Mutations in a nanobody designed against a Lachnospiraceae excisionase-family protein

A tryptophan on a helix was the most distinctive residue of the site on the target, an excisionase-family DNA binding domain-containing protein from Lachnospiraceae. All structures and changes in binding were computed, and none was checked by experiment.

Target sequence: MNNESYERKPRMEKEVPIWEKYLLTIEEAALYTNVGQNRLAAMLRKPSCSFVLYCGRKKLVKRKELEKYLDENIELD

Starting nanobody, numbered sequentially along the chain: QVQLVESGGGLVQTGDSLRLSCAASGRGFSILTVGWFRQAPGKERELVAAILGRAEEEYYADFAKGRFTISRDNAKNMLYLRMSSLKPEDTAVYYCAAARNAIGFLRRERYVYWGQGTQVTVSS

Structure prediction before any mutation:
Amino acid sequence: MNNESYERKPRMEKEVPIWEKYLLTIEEAALYTNVGQNRLAAMLRKPSCSFVLYCGRKKLVKRKELEKYLDENIELD
Amino acid sequence: QVQLVESGGGLVQTGDSLRLSCAASGRGFSILTVGWFRQAPGKERELVAAILGRAEEEYYADFAKGRFTISRDNAKNMLYLRMSSLKPEDTAVYYCAAARNAIGFLRRERYVYWGQGTQVTVSS
Repeated sequence: MNNESYERKPRMEKEVPIWEKYLLTIEEAALYTNVGQNRLAAMLRKPSCSFVLYCGRKKLVKRKELEKYLDENIELD
Repeated sequence: QVQLVESGGGLVQTGDSLRLSCAASGRGFSILTVGWFRQAPGKERELVAAILGRAEEEYYADFAKGRFTISRDNAKNMLYLRMSSLKPEDTAVYYCAAARNAIGFLRRERYVYWGQGTQVTVSS
């Protein structure tokens, strides 16, 4: 498939909705939680972070672990 | 902070279509997770459909799939539910509701803003 032009692949019937994804990008996590991207990035850098997953240099967010963290911490803003 | 007012309910016949509207006041409507719940007599309030915050992904309960369409107009601060192929089982009070984010959006306890409800009655 040539992607030189702006061409969108057909939507797959098996596309995973954001609330069912195991892993989120930082952008997706921000949209899902309404926590700002910069704040999430800072949280991911902490050595104690329970919801980061490194894929090479890319940081991904473990959705369920982030939800658990946010439920356990009352003040996030 | 956010006030929600439903309209568009009424008495219709089996097979009819109906569009519910929800007017939102206050700021931040576009970042809220918004949804429609319904409550039939003697039953618990149940989620019908939702739009998940800024992600804008749509959820539909199984009974609503293929018959109901949720939509949001952020410019007008409006949430809609278009219901088609209505059945007597759809008879309920329909509520517009909003949550601060998408976490746990399937659970009604996550929704902090609620309208007063609009009655939908589907006769056979």

Initially, binder L52, Y59 and F105 lay against that tryptophan, target W19. CDR2 also met target P17, I18 and L31, while CDR3 covered target Y32 to N34 and reached E67, L70 and D71. Each mutant was made from, and compared with, the best design so far, called the template.

The first mutant combined R to Y at position 54, which touched target L31, with F to H at position 105, which touched target W19. It came out far behind in the prediction and had no reliable pose. Polar histidine may have suited the tryptophan poorly, but the mutations were not separated.

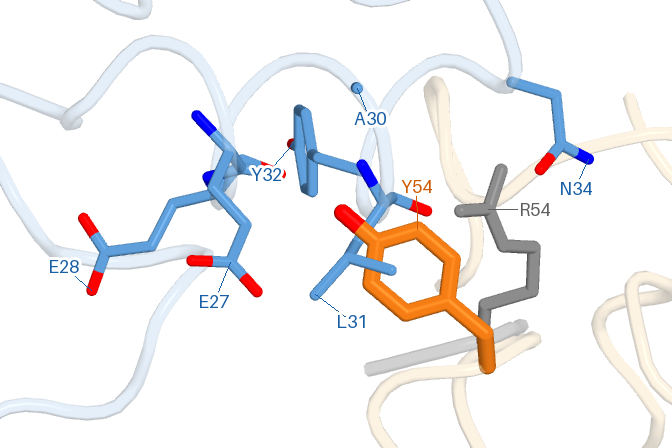
R to Y at position 54, overlaid on the template pose near target L31 and Y32, with the old side chain gray, the new one orange and target residues blue. Here and below, any dashes link polar atoms that lie close in one sampled model; the discussion ignores those that don't recur across predictions.

A to I at position 55 enlarged a residue resting on target I18. The change was predicted to be tolerated, without benefit, and was not kept. Isoleucine also reached target L31 and Y32, so added contact did not necessarily mean improvement.

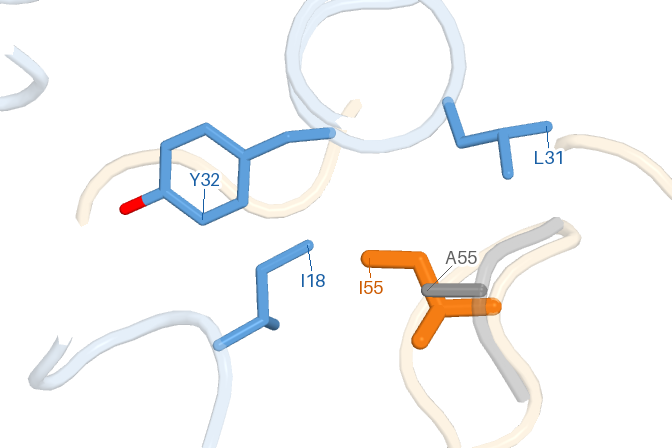
A to I at position 55, with target I18, L31 and Y32.

I to Y at position 31 altered a CDR1 residue whose backbone hydrogen-bonded to target N34. Predicted binding was stronger, and this mutant became the template. Tyrosine kept the bond and also packed against N34, which suggests that its broad ring usefully covered the asparagine.

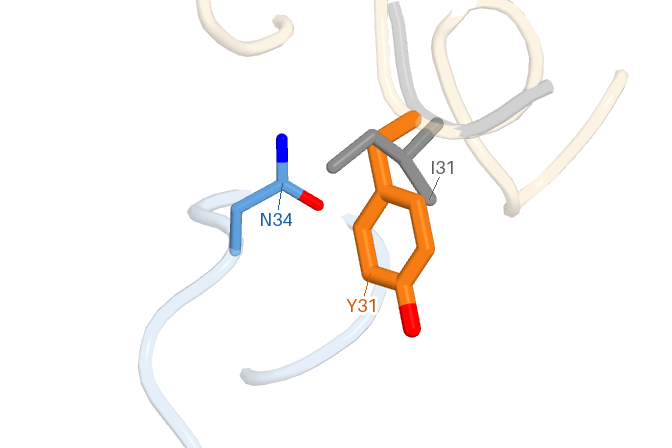
I to Y at position 31, with target N34.

Y to F at position 31, beside target N34, was paired with Y to L at position 59, on target W19. The pair came out behind in the prediction. Both residues kept their partners, so the contacts did not show whether the missing hydroxyl at 31 or the missing ring at 59 mattered.

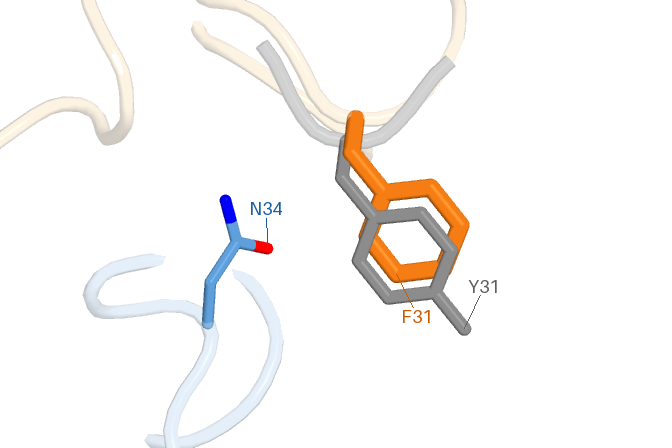
Y to F at position 31, with target N34.

Y to F at position 59 removed only the hydroxyl from a ring lying against target W19. Predicted binding was essentially unchanged, and tyrosine was retained. Phenylalanine still met W19, implying that the hydroxyl contributed little.

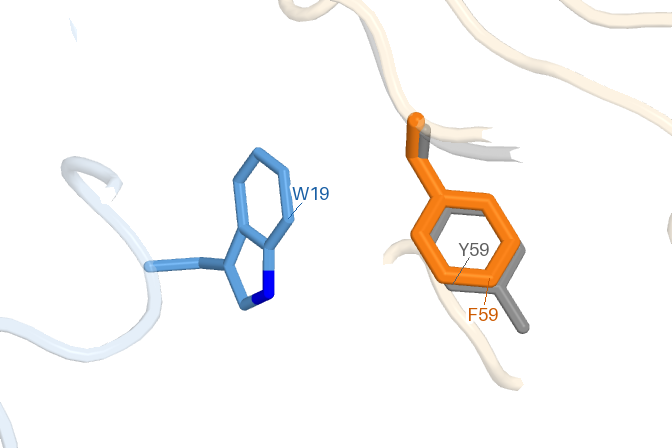
Y to F at position 59, with target W19.

Next came E to Q at position 57 and F to L at position 105. The glutamate had touched target P17 and I18 and hydrogen-bonded to the I18 backbone, while the phenylalanine had touched target W19. This mutant came out ahead in the prediction and became the template. Those contacts survived, and binder Q57 now also reached target W19, binder L52 target I18, and binder A55 target L31. A neutral amide may sit more easily than a charge on this nonpolar patch, and the smaller leucine may have let CDR2 settle, though neither mutation was tested alone.

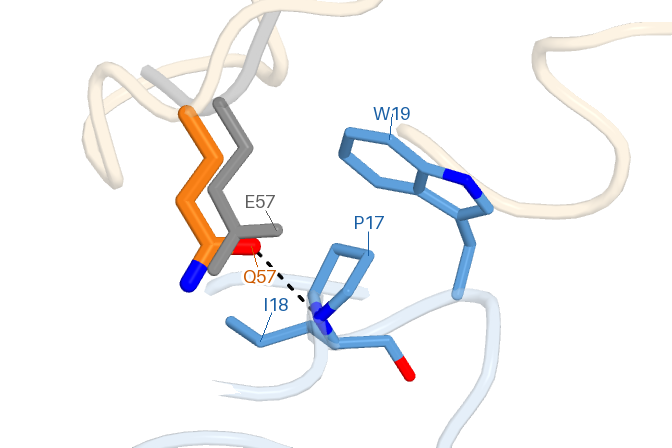
E to Q at position 57, with target P17, I18 and W19.

E to Y at position 58, which grazed target W19, accompanied A to L at position 102, which lay against target Y32 and shared a backbone hydrogen bond with it. The combination was predicted to be severely damaging, and the binder could not be placed with confidence. Backbones this close may leave no room for leucine.

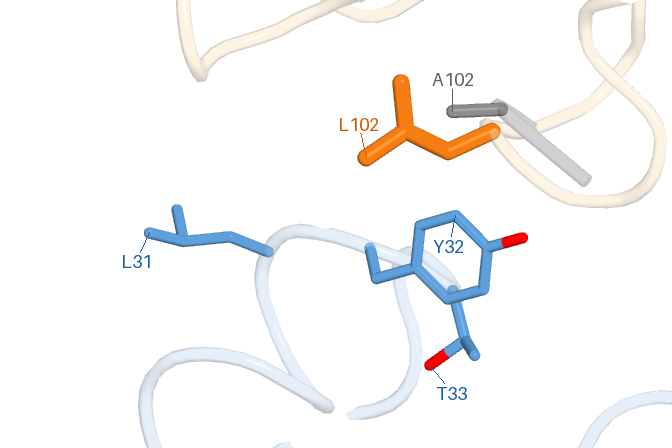
A to L at position 102, with target L31, Y32 and T33.

R to G at position 100 removed the side chain of a residue bonded through its backbone to target N34. Predicted binding was much weaker, with no dependable pose. Glycine can make the same bond, so the cause may have been a more flexible CDR3 or lost support within the loop.

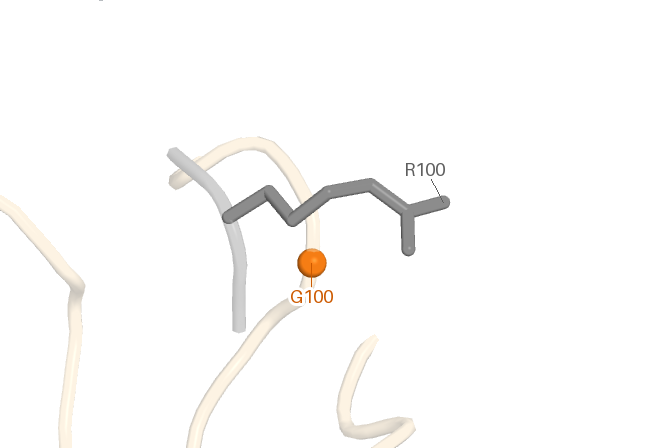
R to G at position 100, overlaid on the template pose.

I to Y at position 103, which contacted target Y32, T33 and E67, was joined by G to L at position 104, which only brushed Y32. The mutant fell far behind in the prediction. Tyrosine added a backbone bond to target Y32 and contact with L70, and binder L52 also reached Y32, but the new leucine remained peripheral and binder N101 no longer packed against target T33 and N34. The extra bulk may have displaced that part of CDR3.

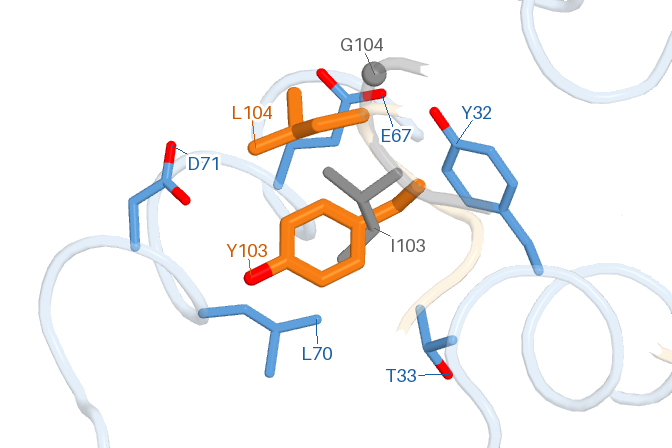
I to Y at position 103 and G to L at position 104, with target Y32, T33, E67, L70 and D71.

Another mutant carried R to I at position 54, on target L31, and L to W at position 106, at the fringe of target W19. Its predicted binding was weaker. Isoleucine still met L31 and the new tryptophan engaged W19, but binder L52 lost target I18 and binder N101 lost target N34. The large ring may have won its contact at its neighbours' expense.

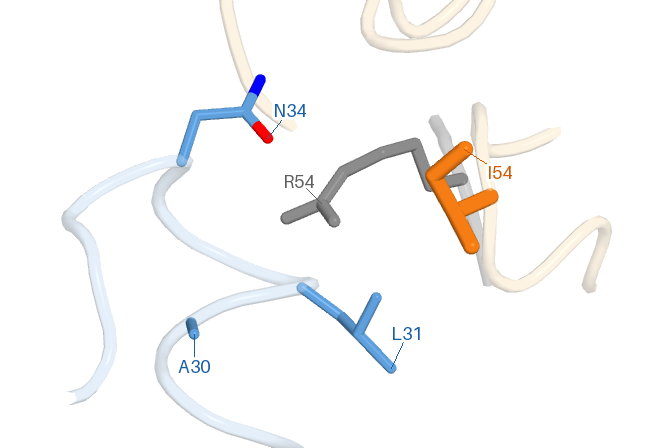
R to I at position 54, with target A30, L31 and N34.

A to M at position 55, against target L31, was made with G to I at position 104, just within reach of target Y32. Together they were predicted to be highly damaging, and no convincing complex emerged. Crowding by either side chain, or loss of a turn that needed glycine, could account for this.

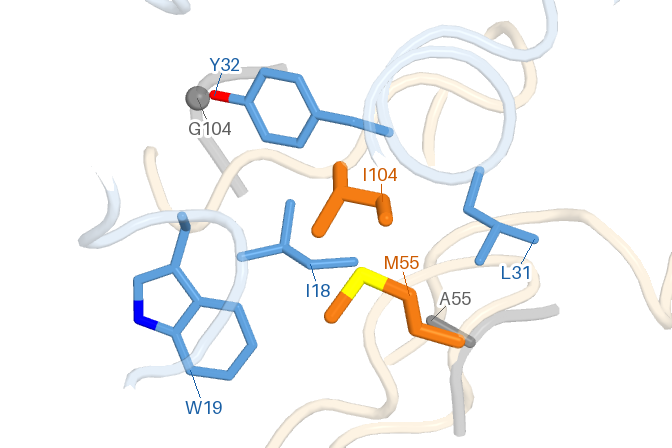
A to M at position 55 and G to I at position 104, overlaid on the template pose near target I18, W19, L31 and Y32.

E to L at position 58, marginal to target W19, was combined with I to E at position 103, set against target Y32, T33 and E67. The prediction put this mutant far behind and left its pose uncertain. A plausible cause was the exchange of nonpolar packing for a negative charge beside the acidic target E67.

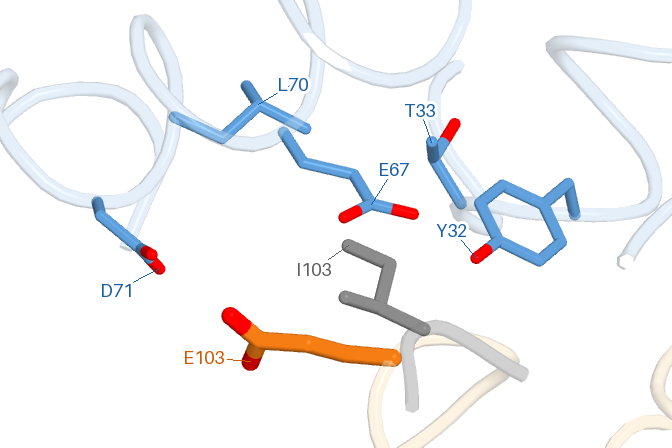
I to E at position 103, overlaid on the template pose near target Y32, T33 and E67.

Y to K at position 31 replaced the ring on target N34, while L to F at position 105 restored the original residue on target W19. Predicted binding weakened. Lysine kept the backbone bond but not the packing. Binder L52 lost target I18, binder Q57 lost target W19, and binder A55 shifted from target L31 to I18. This reversal of the earlier CDR2 gains hinted that they had depended on leucine at 105.

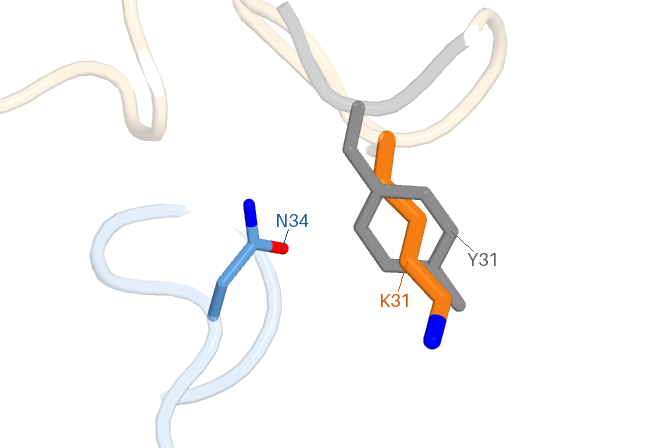
Y to K at position 31, with target N34.

Q to L at position 57, which touched target P17, I18 and W19, was paired with A to L at position 102, on target Y32. The mutant came out well behind in the prediction, without a trustworthy pose. Leucine cannot reproduce glutamine's side-chain hydrogen bond to the I18 backbone, and position 102 may again have been overfilled.

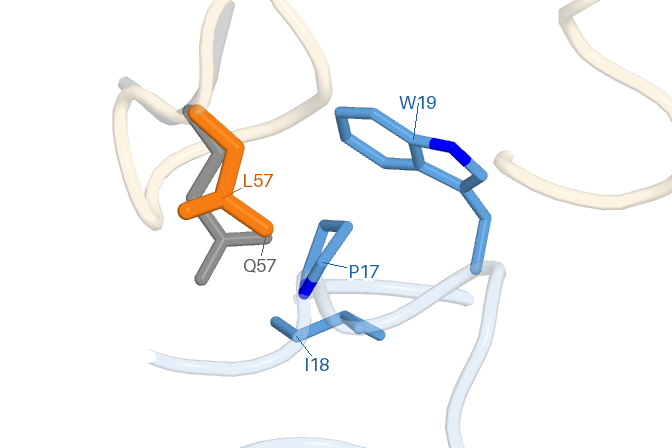
Q to L at position 57, overlaid on the template pose near target P17, I18 and W19.

Y to F at position 31, beside target N34, recurred with Y to S at position 59, on target W19. Predicted binding was far weaker, and the interface could not be modelled reliably. The earlier pairing with leucine at 59 had cost less, albeit on a different template, suggesting that serine left W19 too exposed.

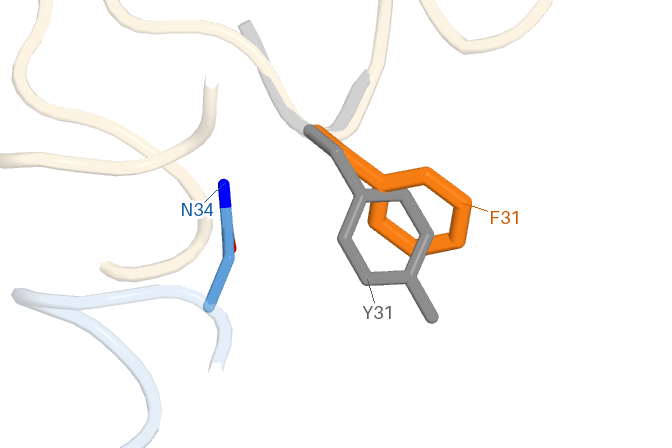
Y to F at position 31, overlaid on the template pose near target N34.

Y to H at position 31, on target N34, came with A to I at position 55, on target L31. This was predicted to be very damaging. Histidine retained only the backbone bond, and although isoleucine spanned target I18, L31 and Y32, binder L52 lost its contact with I18. The earlier tolerance of this isoleucine pointed toward histidine as the cause, but the newer template may also have had less room at 55.

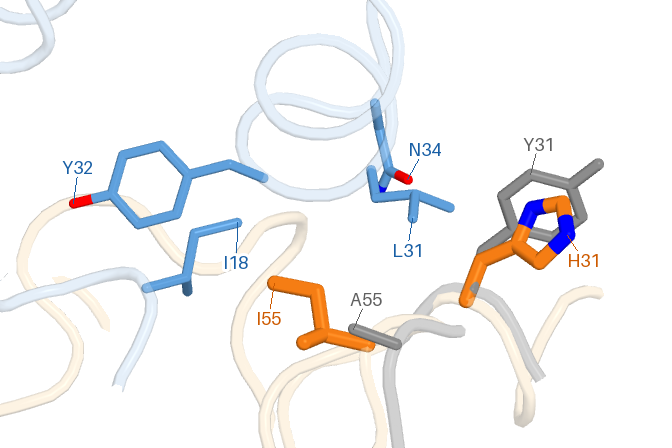
A to I at position 55 and Y to H at position 31, with target I18, L31, Y32 and N34.

L to K at position 52, against target I18 and W19, was combined with L to F at position 105, also against W19. Predicted binding was much weaker, with no credible pose. Since phenylalanine at 105 had allowed a defined complex before, the likelier cause was a charge placed on the hydrophobic patch.

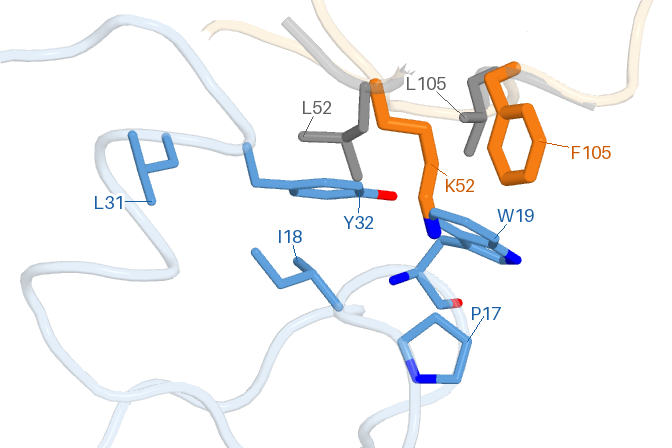
L to K at position 52 and L to F at position 105, overlaid on the template pose near target I18 and W19.

The best design overall carried I to Y at position 31, E to Q at position 57 and F to L at position 105. It came out far ahead of the starting nanobody in the prediction, and its interface was modelled with moderate confidence.

Final sequence: QVQLVESGGGLVQTGDSLRLSCAASGRGFSYLTVGWFRQAPGKERELVAAILGRAEQEYYADFAKGRFTISRDNAKNMLYLRMSSLKPEDTAVYYCAAARNAIGLLRRERYVYWGQGTQVTVSS

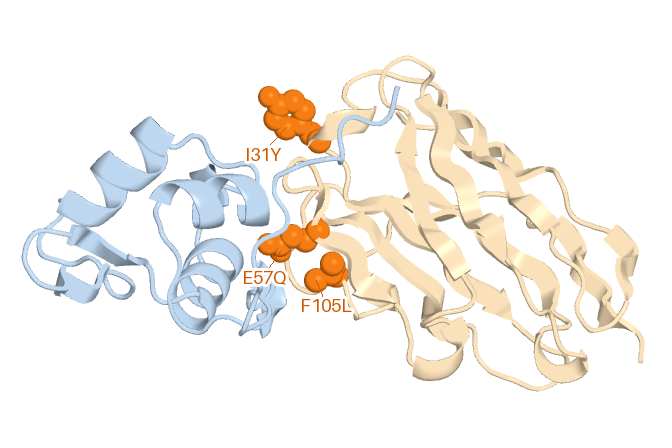
The final complex, with the target pale blue, the binder pale orange and the side chains that differ from the start as orange spheres.

The predictions favored an uncharged, largely nonpolar cover over target P17, I18 and W19, made of leucines at binder positions 52 and 105, an aromatic ring at 59, and a glutamine at 57 bonded to the target backbone. At target N34 they favored tyrosine at binder position 31. Along target Y32 to N34 they favored keeping binder R100, N101, a small A102, a hydrophobic I103 and G104, and neither replacement of binder R54 or A55 near target L31 brought a gain. Glycine at 100 was clearly disfavored. On the less certain evidence of paired mutations, so were charges at 52 or 103, a small polar residue at 59, and added bulk at 102 to 104.